Fitting a helical minibinder to CheW

A surface that mixes oily side chains with charged ones poses a chemical problem: a binder must cover the oily part without stranding charges away from water. The target here, the chemotaxis protein CheW from Halobacteriaceae, offered such a site. All complexes were modeled, so every binding outcome is a prediction rather than a measurement.

Target: MAVTTDEQTAVEDREGVVFRLGDSEYCIDIGHVDEIVERGELTPLPNSAPHFEGVMDLRGETTTIFNPRSYFDVERDGDGGDRILILDQADANVGWVVDGVDRVITFASEHVETQVENGAVEGVLRRDDGFIILVDPTVVEDTTGAN

Starting binder: NEKDDIDFVKDLLDLKKKIKRALKKYKDKNDEEEVLKALAEIFIEFLKEQGKKYDSKELFDSAARILKRVIKKFGVNADRFFRLLRNRIYRILQ

Computed backbone of the complex, before any changes:
Amino acid sequence: MAVTTDEQTAVEDREGVVFRLGDSEYCIDIGHVDEIVERGELTPLPNSAPHFEGVMDLRGETTTIFNPRSYFDVERDGDGGDRILILDQADANVGWVVDGVDRVITFASEHVETQVENGAVEGVLRRDDGFIILVDPTVVEDTTGAN
Amino acid sequence: NEKDDIDFVKDLLDLKKKIKRALKKYKDKNDEEEVLKALAEIFIEFLKEQGKKYDSKELFDSAARILKRVIKKFGVNADRFFRLLRNRIYRILQ
Repeated sequence: MAVTTDEQTAVEDREGVVFRLGDSEYCIDIGHVDEIVERGELTPLPNSAPHFEGVMDLRGETTTIFNPRSYFDVERDGDGGDRILILDQADANVGWVVDGVDRVITFASEHVETQVENGAVEGVLRRDDGFIILVDPTVVEDTTGAN
Repeated sequence: NEKDDIDFVKDLLDLKKKIKRALKKYKDKNDEEEVLKALAEIFIEFLKEQGKKYDSKELFDSAARILKRVIKKFGVNADRFFRLLRNRIYRILQ
């Protein structure tokens, strides 16, 4: 396979999958998302890690479902959401249950306004009618004890 | 707007999955021409299937970015490789 060149280190546009938790919009770089599915039956497990919501069967594979709301200080309200973001993880079948998935946005890395206090928050993208919180799901997984 | 909602996200993710699958299938063969052909076919078929549902420029641009990102992530990601693939795609589209 061909090797990379330094021409690929220039400013690059990114694509983010926009989802909702409560009244706020979040996004994940599309490179971290494998697919979006409807919430199925979740089976809770005793003695589970923080933010664990349950396990779900997806085409014969067991998928671990986390609820990211408490990690981002969003109140759990109602049923916990109707959509699952399946994460693109090499060694794990993991998903996040969210309130909805709305669209893809394009942004440049230099337009991410960095924040300091929550390691899972890569930064904020400013929009005309608000902002979108850019999250790094690999940091959230590390803190949930998935390793 | 009927075309810019969750369906567009799902279609882009499906493209990403097909590109990843093709790269994994060919990673051990060290056959650049075969990989270029497979990826070009995936890209072109995606544009044909989705071209009636979405704005042509937005569809092309988003698909191209995904193609580049996936190639880069799998270690086959080089400016030269992407340029060869882009040139092949353009020849097919003309």

The binder's Lys16Arg, Asn77Ser and Ala78Val came first. Only Lys16 had steady contacts, touching the target's Gly31, Val33 backbone and Asp88. The variant underperformed the start in silico. No reliable pose emerged; perhaps arginine's broader tip fitted poorly where lysine bonded.

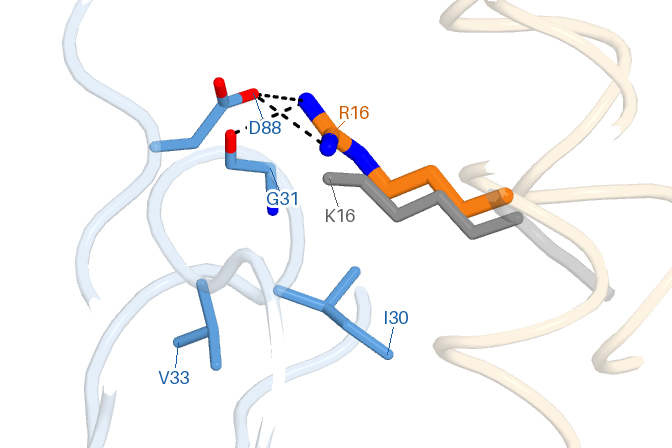
Lys16Arg near the target's Gly31, Val33 and Asp88, with the old side chain gray, the new one orange and target residues blue. Dashes in these pictures mark polar contacts in a single prediction; the description keeps to bonds found in a majority of the models.

Lys57Val, Ser62His and Lys72Arg changed helix 3, where Lys57 lacked steady contacts, Ser62 hydrogen-bonded to the target's Glu15 and Lys72 paired with its Glu12. The set was predicted to be neutral. Both interactions survived and His62 reached the target's Val104, but the pose shifted and the binder's Arg65 lost its bond to CheW's Thr106, possibly offsetting any gain.

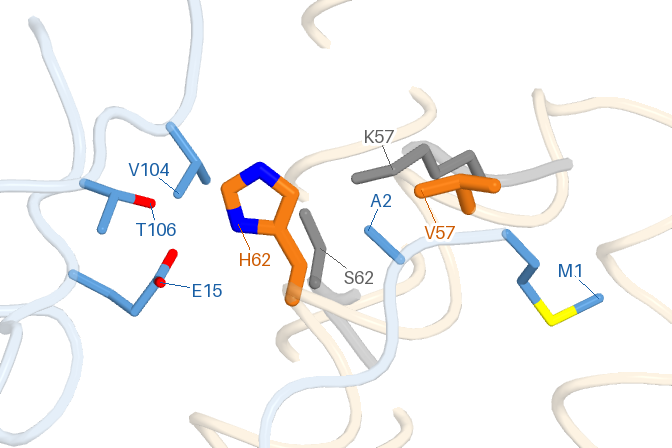
Ser62His and Lys57Val with the target's Glu15, Val104 and Thr106.

Asp79Glu and Arg80Lys preserved the charges of two helix 4 residues without steady target contacts. Predicted binding was weaker. The pose became uncertain, which the contacts did not explain.

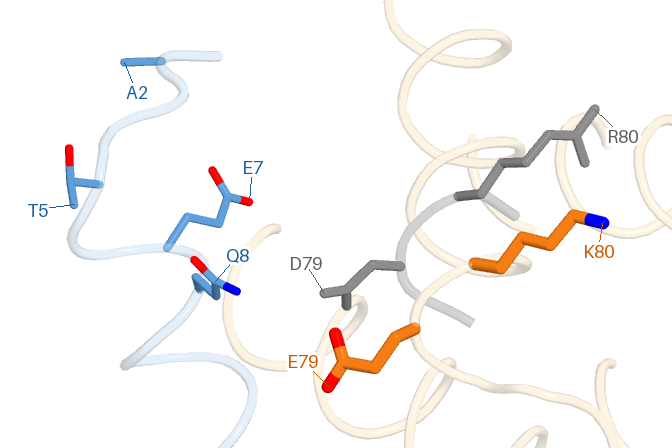
Asp79Glu and Arg80Lys with the target's Thr5, Glu7 and Gln8.

Lys10Ala shortened a side chain resting on the target's Ile36, while Asp79Leu removed a charge outside the interface. The pair was predicted to be strongly deleterious. No dependable complex formed, and either lost packing or a disturbed helix 4 could have been responsible.

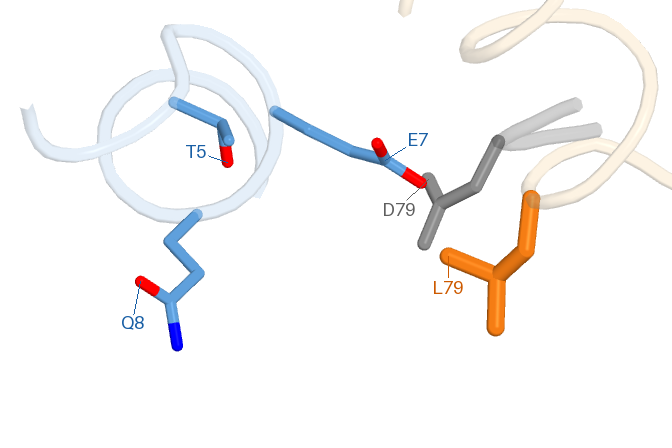
Asp79Leu with the target's Thr5, Glu7 and Gln8.

Leu12Pro replaced a helix 1 residue lying against the target's Ile30 and Val104, accompanied by Ala78Lys and Asp79Thr away from the interface. This variant badly underperformed in silico. Its placement was unresolved, plausibly because proline disrupts helices.

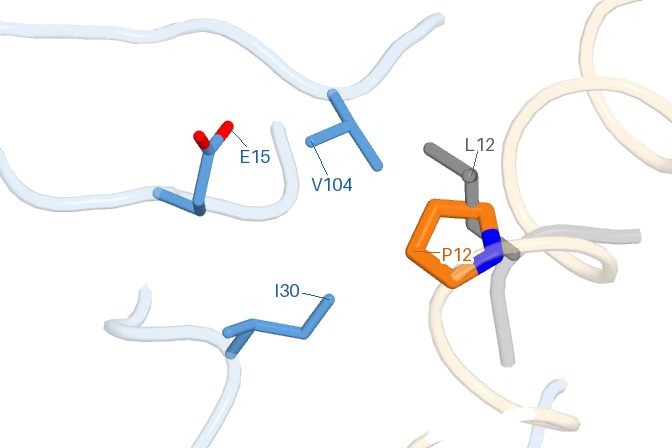
Leu12Pro with the target's Ile30 and Val104.

Next came Ile6Leu, Lys72Arg and Ala78Val. Ile6 had grazed the target's Ile36 and Val101, Lys72 had paired with its Glu12, and Ala78 had no partner. Predicted binding hardly changed. In a shifted pose, Leu6 settled onto both hydrophobic residues while Arg72 only brushed Glu12, perhaps an even trade.

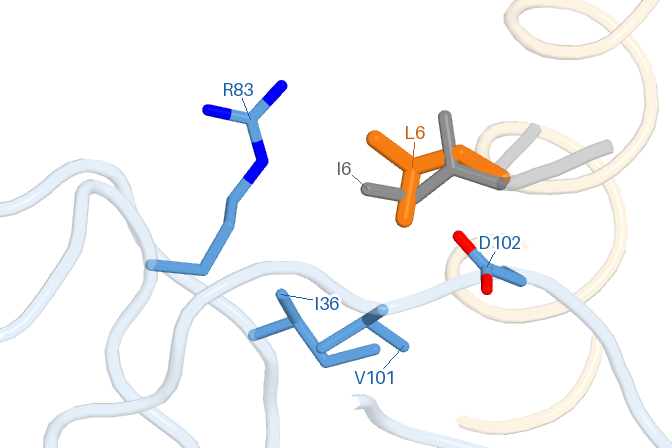
Ile6Leu with the target's Ile36 and Val101.

Ile66Val trimmed a residue skimming the target's Ile30, and Val76Leu enlarged a noncontacting loop residue. The swaps were predicted to be neutral. Val66 nestled against Ile30, apparently adding little, and the start remained the running best.

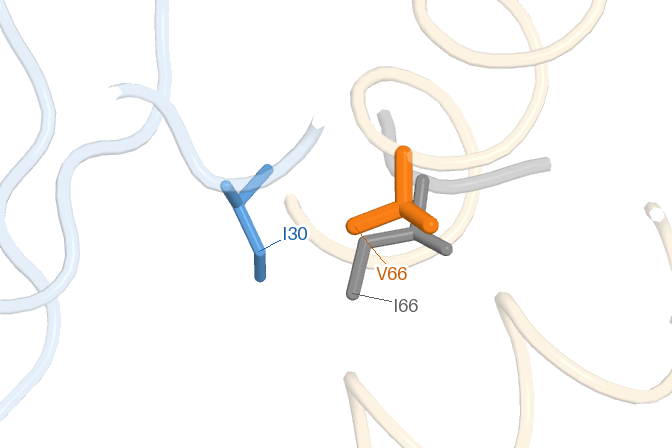
Ile66Val with the target's Ile30.

Leu13Ala and Lys72Leu altered a leucine covering the target's Ile30, Val33, Glu35 and Ile36, and the lysine paired with its Glu12. Predicted binding was much weaker. The model found no convincing pose, probably because alanine could not fill the leucine's space, although a salt bridge was also removed.

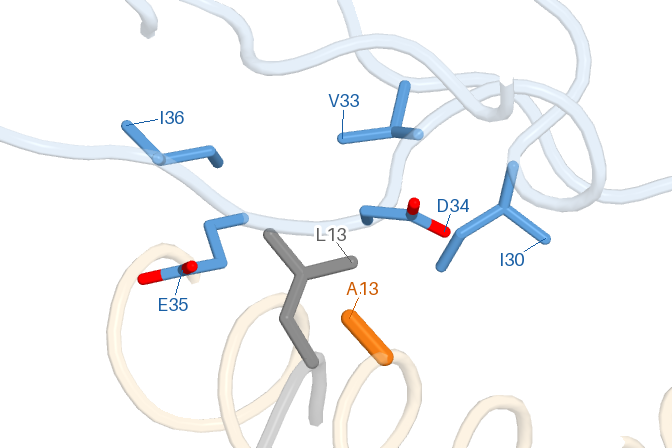
Leu13Ala with the target's Ile30, Val33, Glu35 and Ile36.

Arg65Glu reversed a charge that engaged the target's Asp13, Glu15 and Thr106, alongside Glu32Leu and Val76Ile at noncontacting positions. In silico, the variant underperformed severely. Docking became unreliable, likely because glutamate would repel the two acids.

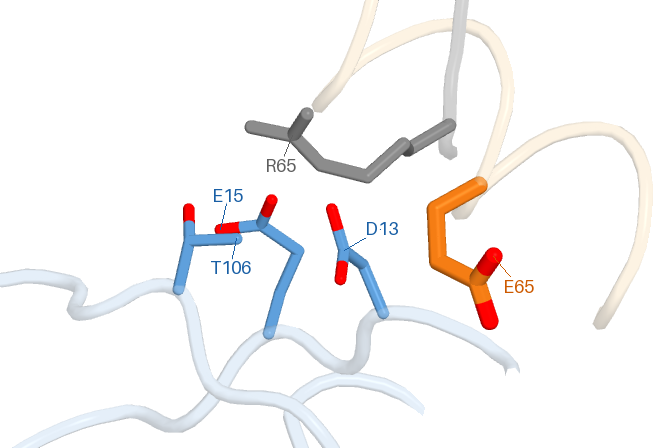
Arg65Glu with the target's Asp13, Glu15 and Thr106.

Ser62Ile, Lys73Arg and Ala78Gly followed. Ser62 had bonded to the target's Glu15, Lys73 had scarcely reached its Gly31 and Asp88, and Ala78 had no steady contact. The variant greatly outperformed the start in silico and became the running best. As the pose shifted, Ile62 packed against Glu15, Arg73 hydrogen-bonded to the Gly31 backbone, and the binder's Lys16 gained a bond to the target's Ile30 backbone, though Arg65 released CheW's Thr106. Those backbone bonds may have anchored the binder, but no swap was tested alone.

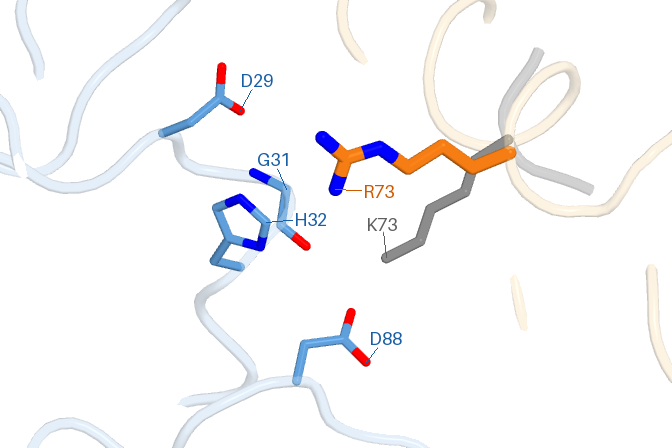
Lys73Arg with the target's Gly31 and Asp88.

On that new background, Arg73Lys reverted the residue bonded to the target's Gly31, while Ser56Val and Ile89Glu changed noncontacting positions. Predicted binding was far weaker. Lys73 again only grazed the target, consistent with arginine's bond mattering, although Glu89 might also have destabilized the binder's fold.

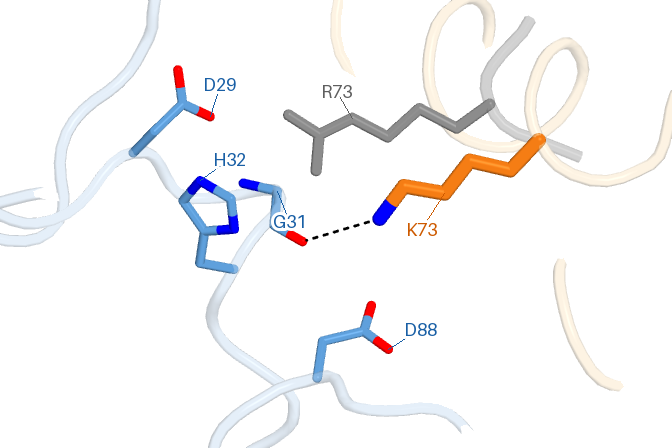
Arg73Lys with the target's Gly31 and Asp88.

Val9Leu enlarged a residue contacting the target's Val17, Ile36, Arg103 and Val104, and Phe82Leu changed one outside the interface. The pair was predicted to be beneficial and was carried into the running best. Leu9 kept the same partners, perhaps filling the space more fully. The binder's Ile6, Phe8 and Lys20 gained contacts with the target's Asp102, Val104 and Asp34, respectively. Its Lys17 lost a salt bridge to CheW's Glu35 but escaped the like charge of CheW's Arg59.

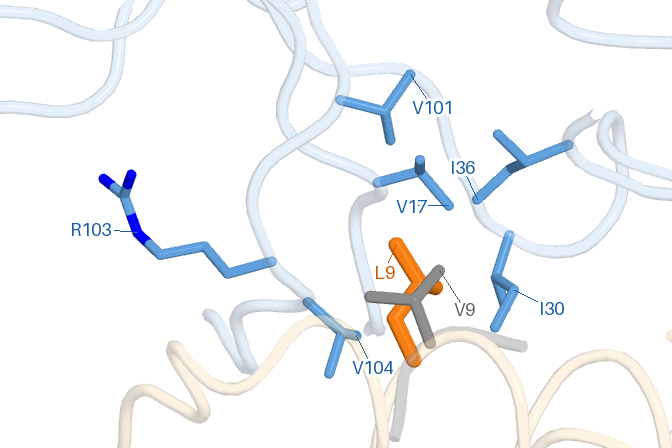
Val9Leu with the target's Val17, Ile36, Arg103 and Val104.

Phe8Leu, Leu13Met and Ile66Val changed residues that covered, respectively, the target's Val104, its patch from Ile30 to Ile36, and Ile30 itself. The variant underperformed the running best by a wide margin in silico. Leu8 and Val66 kept their partners, but Met13 traded Ile36 for Asp34. The binder's Lys16 lost its salt bridge to the target's Asp88, while Arg73 gained hydrogen bonds. Since Ile66Val had been tolerated earlier, the helix 1 swaps were the likelier cause.

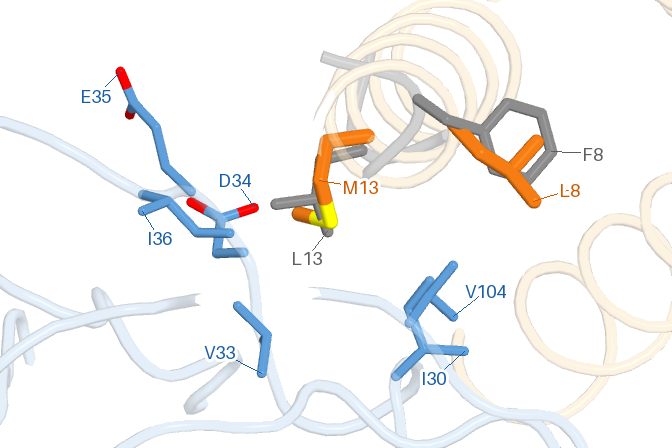
Leu13Met and Phe8Leu with the target's Ile30, Asp34, Ile36 and Val104.

Phe8Ala and Leu13Ile altered the same helix 1 residues, which lay on the target's Val104 and its Ile30 to Ile36 patch. They were predicted to be highly deleterious. Ala8 lost contact, Ile13 missed the target's Glu35, and the binder's Leu12 and Lys16 both let go of Ile30. Side-chain shape, beyond oiliness, seemed to matter here.

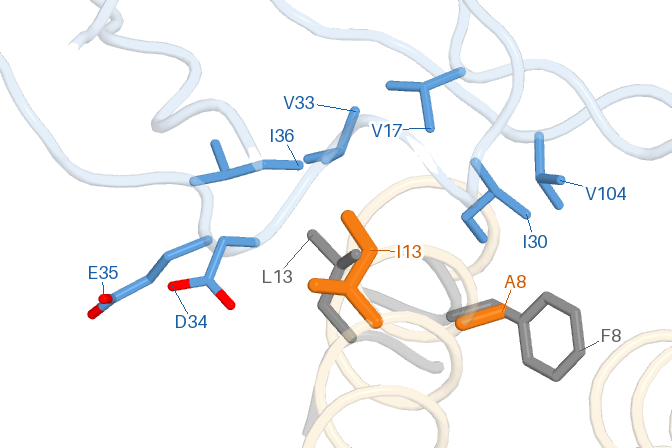
Leu13Ile and Phe8Ala with the target's Ile30, Glu35, Ile36 and Val104.

Asp4Ile changed a noncontacting loop residue, and Arg69Ala removed an arginine that paired with the target's Asp29 while sitting near its Arg14. Predicted binding was much weaker. Ala69 scarcely reached the target, and the binder's Ile6 slipped off CheW's Asp102. The salt bridge had probably outweighed the nearby repulsion.

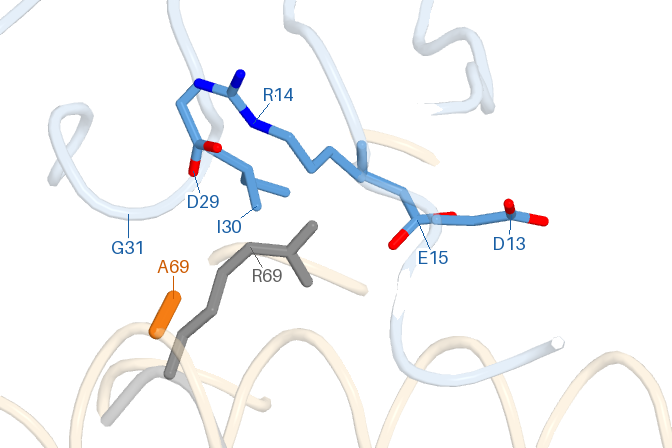
Arg69Ala with the target's Arg14 and Asp29.

The overall best combined Val9Leu, Ser62Ile, Lys73Arg, Ala78Gly and Phe82Leu. Its interface was confidently modeled, and its predicted binding was far stronger than the start's.

Final binder: NEKDDIDFLKDLLDLKKKIKRALKKYKDKNDEEEVLKALAEIFIEFLKEQGKKYDSKELFDIAARILKRVIKRFGVNGDRFLRLLRNRIYRILQ

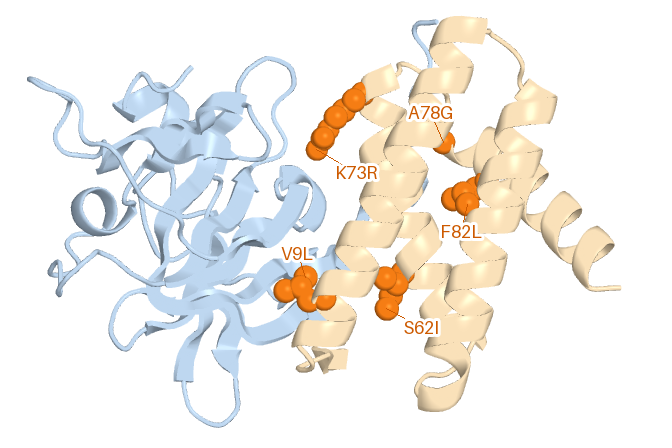
The final complex, with the target pale blue, the binder pale orange and changed side chains as orange spheres.

The predictions favored a hydrophobic helix 1 face, with Phe8 and leucines at 9, 12 and 13 covering the target's Val17, Ile30, Val33, Ile36 and Val104. On helix 3, they favored Ile62 against the target's Glu15 and accepted isoleucine or valine at 66 in the starting background. Positive charges completed the interface: the binder's Lys16 and Arg73 bonded to the target backbone around Gly31 and paired with Asp88, Lys20 met CheW's Asp34 and Asp88, Arg65 its Glu15, and Arg69 its Asp29.

Although the swaps came in groups, the predictions argued against proline in helix 1, shrinking Phe8, replacing Leu13 or Lys16, and removing the arginines at 65, 69 or 73. Distance from the target was no guarantee of safety, since every variant that changed the binder's Asp79 underperformed in silico.